User: The target is a TfoX N-terminal domain-containing protein from Candidatus Glassbacteria.

Target sequence: MAWQKPSAQLSGLLAGALAGLACEMRLTFGCPAFYTPGGNLFCGVFENNIFMRLSEPDREQFLQAFPGSAAFEPMKGKPMREYVVPPPELPAELEKLELWLKRSLDYAASLPAKKKKK

Starting nanobody, numbered sequentially along the chain: QVQLQESGGGLVQPGGSLRLSCSASGSIYNMDFLGWYRQALGKQRELVANIFLEDSIFYIDSVKGRFTISRDNAKNMVYLQMNSLKPEDTAVYFCNAINMNSRGTRGFYAYWGQGTQVTVSS

Structure prediction before any mutation:
């Protein structure tokens, strides 16, 4: 039941794929989580898996392209609806990983900012 | 801006050793990720080893026990000690560093070296 430390491999692959894009990394419970400048989470590493937030159309395309994908459910019984967990073949193909992460960032960047101050 | 330059590659016999060095033109102290990738002819670049944050180290299975990644913050160097080299280790090796807090550009940057060729031939 104790969660595992985040994969150093996946953390590096994600950071490399997102470098040069408008986003920030934060550690949430020791796990890398990547946010738009407006404060919207879009991807990260939880234990040995990447999670990515996608628009509904992109999520449907993603699940068709990668049938081994899973729902993102870091707390049992509480899946996070907009997120997918890709199967291992996606991070093994860096160019594809980069493309889907860009779609994830673009979707999250289109959402209302969360850190807007009064 | 940080520039990375690899050295220490070359031709070596199977079973031999090489030590790759990666020299940074600036501080690596604040880098959240330091790593080595390799790319064999006709293949995609693959992560070989990395240090994530201060103390999380990863190696791909094919090099575990043979390769050792290390850093020297005072000298701004990253190293890859490669022992028991095999022909399948033949590739161009790239050093990589990422500072995930690159505020000035509204994002973070990866820094890559130009690569150093390692050839393990029978």

Model: All the structures and binding outcomes here are computational predictions, not measurements.

User: What happens in the first trial, with Y109G in the nanobody's CDR3?

Model: The modelled interface is essentially unchanged. Y109 rests against the target's G20, in a loop, whereas glycine makes no consistent contact. That touch from the tyrosine appears dispensable, but removing it brings no benefit, so the starting design remains the parent sequence.

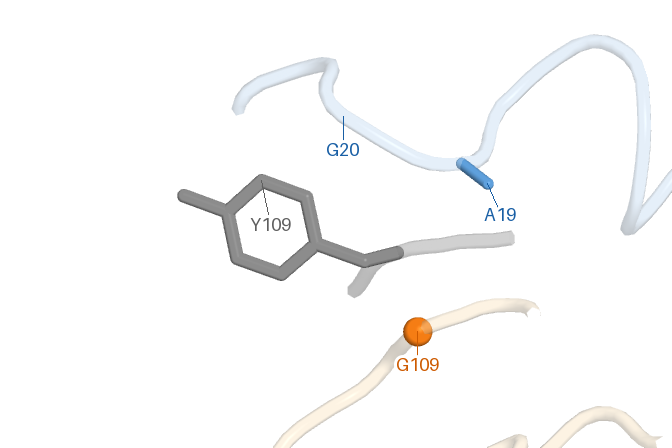
Y109G near the target's A19 and G20, with the old side chain in gray, the new one in orange and target residues in blue. Throughout, dashed lines are the polar contacts of just the one model drawn; some don't hold up in repeat predictions, and the text doesn't count them.

User: What about L53F, in CDR2?

Model: It gives a predicted loss. L53 meets the target's L27, a nonpolar pairing on a strand. With phenylalanine there is no reliable docked structure, so the new contacts are unknown. A larger, rigid ring may fit poorly where leucine sits.

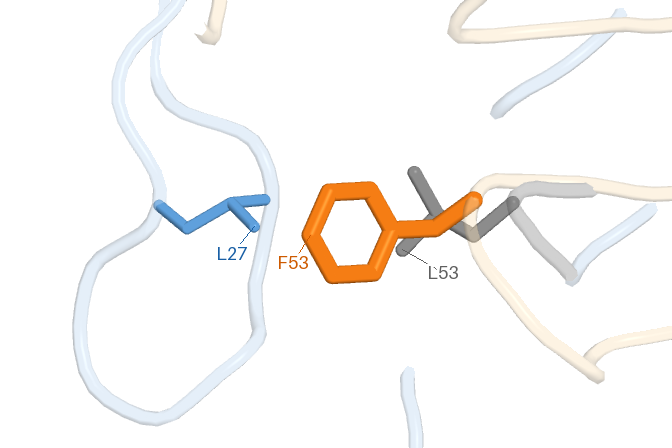
L53F beside the target's L27.

User: And N50L, also in CDR2?

Model: The modelled interface deteriorates. N50 hydrogen-bonds to the backbone of A8 in the target's helix, which a leucine side chain cannot do. The variant has no dependable binding arrangement, and the missing polar group is a plausible cause.

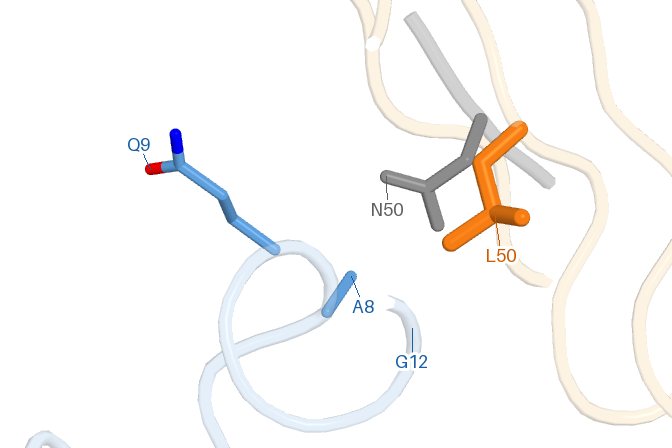
N50L with the target's A8, Q9 and G12.

User: How does F52L fare in the same loop?

Model: The result is a predicted loss. F52 lies against the target's A8, S11 and P32, bridging the helix and a strand. The leucine variant cannot be placed with confidence. Leucine is still hydrophobic, but it may lack the breadth to cover both surfaces.

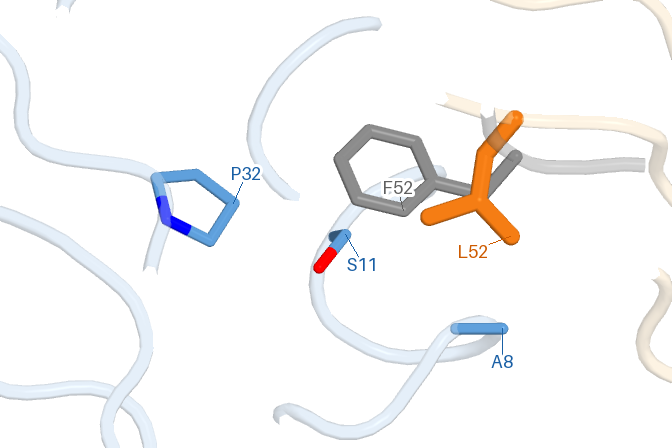
F52L among the target's A8, S11 and P32.

User: Back at nanobody position 50, what does N50M do?

Model: The modelled interface deteriorates here too. Methionine is more flexible than leucine, yet it also lacks the amide that bonds to the target's A8, and its docking is just as uncertain. Flexibility does not seem to compensate.

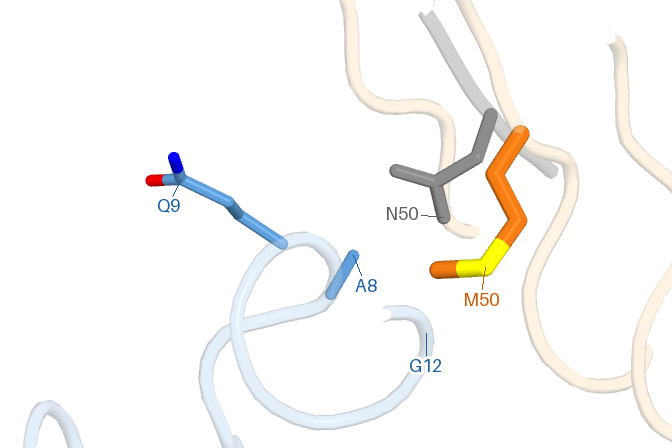
N50M facing the target's A8, Q9 and G12.

User: And N50P?

Model: This is another predicted loss, with no trustworthy structure for the complex. Proline gives up the same hydrogen bond and could also distort the nanobody's strand. All three replacements are nonpolar, which suggests that this parent sequence benefits from a polar group facing the target's A8.

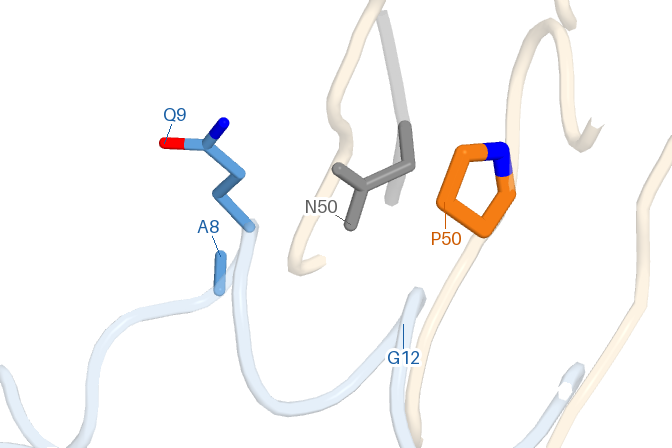
N50P alongside the target's A8, Q9 and G12.

User: What comes of I98V, in CDR3?

Model: The modelled interface deteriorates. I98 sits against A15 on the target's helix, and the valine variant finds no well-defined position. Valine is just one carbon smaller, but that reach may matter against a side chain as short as alanine's. The parent sequence is still the starting design.

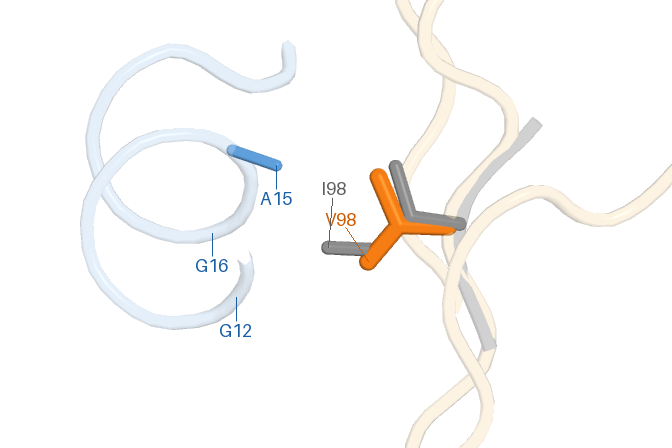
I98V laid onto the earlier design's pose, with the target's G12, A15 and G16.

User: How about G107R, further along CDR3?

Model: It brings a predicted gain. G107 only grazes the target's C23, while arginine hydrogen-bonds to the backbone of G20 and lies along L21 and A22. Next door, the nanobody's R106 gains a backbone-to-backbone hydrogen bond with C23. Arginine probably suits this target loop because its long stem can pack while its polar end reaches exposed backbone. G107R joins the parent sequence.

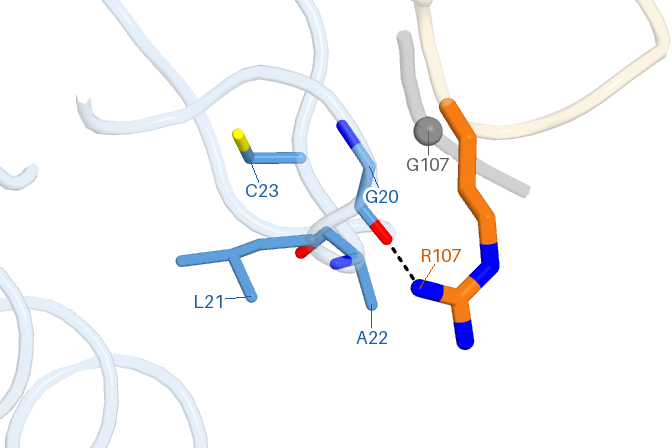
G107R with the target's G20, L21, A22 and C23.

User: What does F108Q do in that CDR3 loop?

Model: It causes a large predicted loss. F108 nestles among the target's A15, L18, A19 and F34, and its backbone hydrogen-bonds to that of G20. Glutamine loses the bond and only brushes L18, A19, G20, L21 and C23. The nanobody's Y109 also leaves G20. A polar amide is probably a poor occupant for this hydrophobic patch.

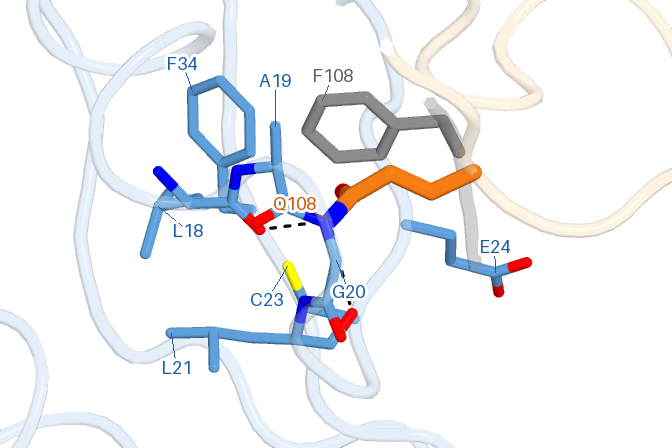
F108Q amid the target's L18, A19, G20, L21, C23, E24 and F34.

User: And R106D, also in CDR3?

Model: The modelled interface deteriorates sharply. Aspartate keeps both of arginine's interactions, the backbone hydrogen bond with the target's C23 and the packing against P37, so the contacts do not explain the result. One possibility is that a negative charge is unwelcome near the target's E24.

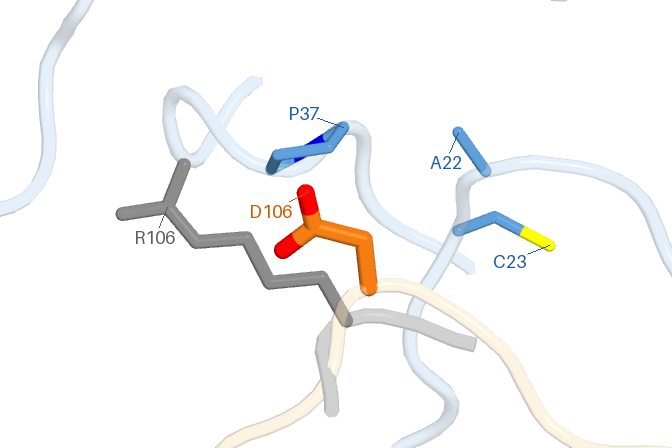
R106D near the target's A22, C23 and P37.

User: What happens with A110G, toward the end of CDR3?

Model: The predicted loss is large. Alanine and glycine both just skim the target's A19, and the contact changes occur elsewhere. The nanobody's F108 picks up C23, but R106 loses its bond to C23 and its contact with P37, and N50 no longer packs against A8. Glycine may loosen the base of CDR3, disturbing residues some distance away.

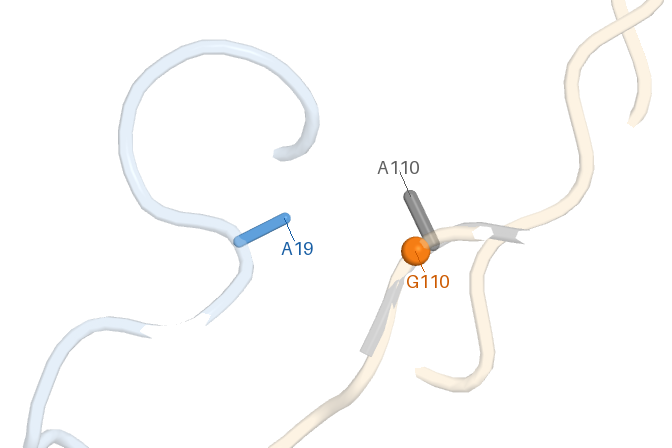
A110G beside the target's A19.

User: What about R106G?

Model: The modelled interface improves. Glycine gives up arginine's contact with the target's P37 but retains the backbone hydrogen bond to C23, which needs no side chain. Since aspartate also keeps that bond and fares much worse, the advantage may come from having no bulk or charge here, or from greater backbone freedom. The parent sequence now carries R106G and G107R.

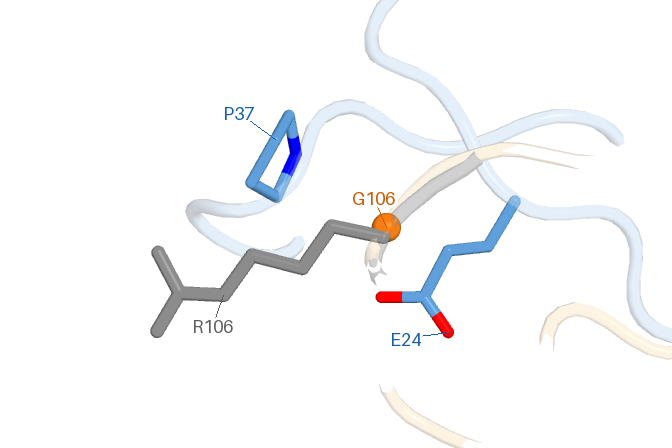
R106G with the target's E24 and P37.

User: How does Y109W turn out?

Model: It leads to a large predicted loss. Tryptophan does not sustain tyrosine's contact with the target's G20, and the nanobody's S102 loses a hydrogen bond to E24. Glycine shed the G20 contact harmlessly in the starting design, so the likelier problem is a bulky ring unsettling CDR3.

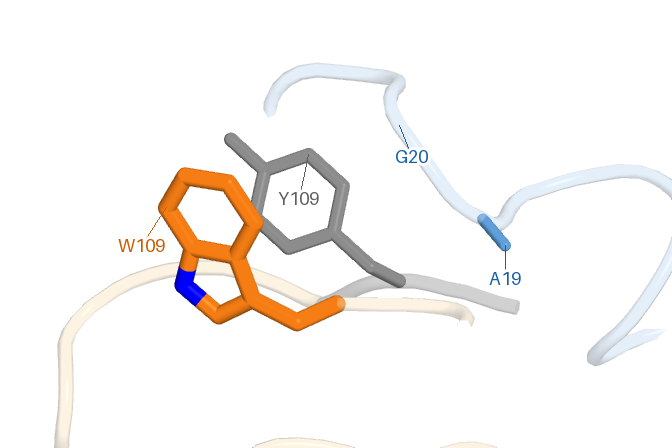
Y109W near the target's A19 and G20.

User: And F58L, over in CDR2?

Model: The modelled interface deteriorates greatly. F58 covers A8 and Q9 near the start of the target's helix, and with leucine no convincing complex emerges. As at position 52, a broad, flat ring may supply coverage that leucine cannot.

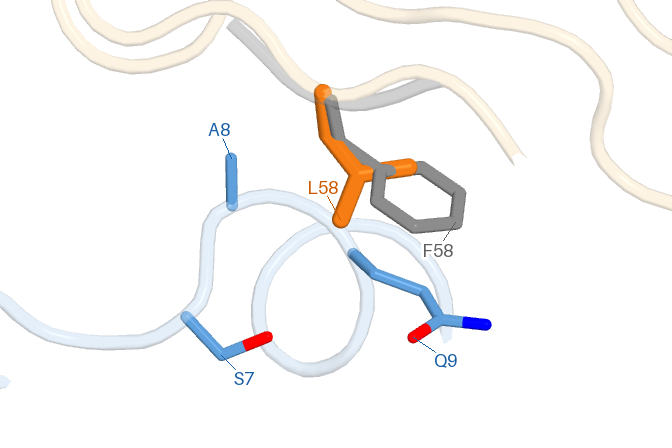
F58L laid onto the earlier design's pose, with the target's S7, A8 and Q9.

User: What does F108I do?

Model: It produces a large predicted gain. Isoleucine keeps phenylalanine's contacts with the target's L18, A19 and F34, and trades A15 for C23. Its backbone now hydrogen-bonds to L21 as well as G20. Taken with the glutamine result, this suggests the patch needs a hydrophobic residue, and that a compact, branched one lets the two backbones pair more closely.

The nanobody also shifts on the target. Its F33 gains S11, its framework residue L47 gains A8, and its F52 exchanges A8 for M25. N50 loses both its packing and its hydrogen bond with A8, so that bond is not needed in the new arrangement. F108I is carried into the parent sequence.

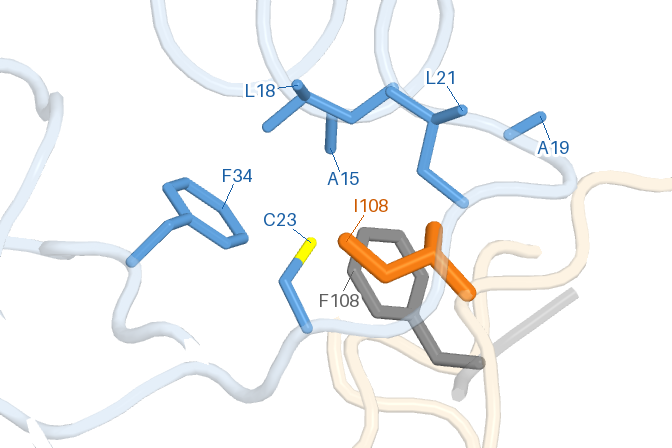
F108I among the target's A15, L18, A19, L21, C23 and F34.

User: What is the effect of S102E, in CDR3?

Model: The modelled interface deteriorates markedly. Serine scarcely reaches the target's M25, whereas glutamate packs against it. The nanobody's F52 gains S11 but loses M25, while F33 loses S11 and L47 loses A8, undoing the contacts gained in the shift. A charged group may be a poor partner for nonpolar M25, and the neighbouring E24 could repel it. The parent sequence keeps S102.

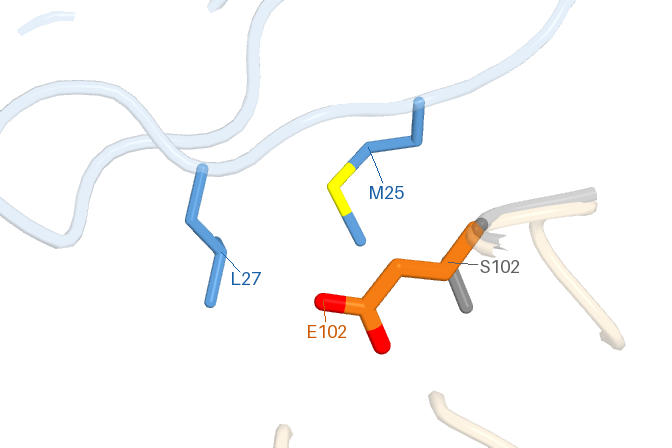
S102E beside the target's M25 and L27.

User: Which design is best overall, and what does this target want from a binder?

Model: The best design combines R106G, G107R and F108I. It shows a large predicted gain over the start, and its interface is modelled with confidence.

Final nanobody: QVQLQESGGGLVQPGGSLRLSCSASGSIYNMDFLGWYRQALGKQRELVANIFLEDSIFYIDSVKGRFTISRDNAKNMVYLQMNSLKPEDTAVYFCNAINMNSRGTGRIYAYWGQGTQVTVSS

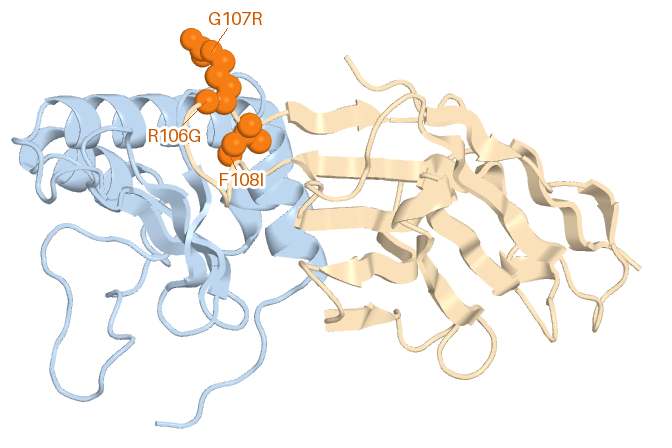
The whole final complex, with the target in pale blue, the nanobody in pale orange and the side chains that differ from the start as orange spheres.

The predictions favor a CDR3 that pairs with the target's exposed backbone from G20 to M25 while covering the hydrophobic surface beside it. That means a compact, branched nonpolar residue at nanobody position 108, against the target's L18, A19, C23 and F34. Arginine at 107 runs along G20 to A22, and glycine is preferred just before it. The nanobody's M100 and N101 add hydrogen bonds to the backbone of M25 and C23 respectively, though no trial tests them.

Across the rest of the interface, the predictions favor keeping the nanobody's existing nonpolar shapes. Aromatic F52 covers the target's M25, L27 and P32, aromatic F58 covers A8, L53 meets L27, and I98 reaches G12 and A15. The nanobody's F33 and L47 also lie on the helix, but are untested.

The changes to avoid in the nanobody are acidic residues at 102 or 106, a polar residue at 108, extra bulk at 53 or 109, smaller side chains at 52, 58 or 98, and glycine at 110. Nonpolar replacements for N50 are also disfavored, at least in the starting arrangement. Overall, the predictions favor a close hydrophobic fit and backbone hydrogen bonds over simply larger side chains.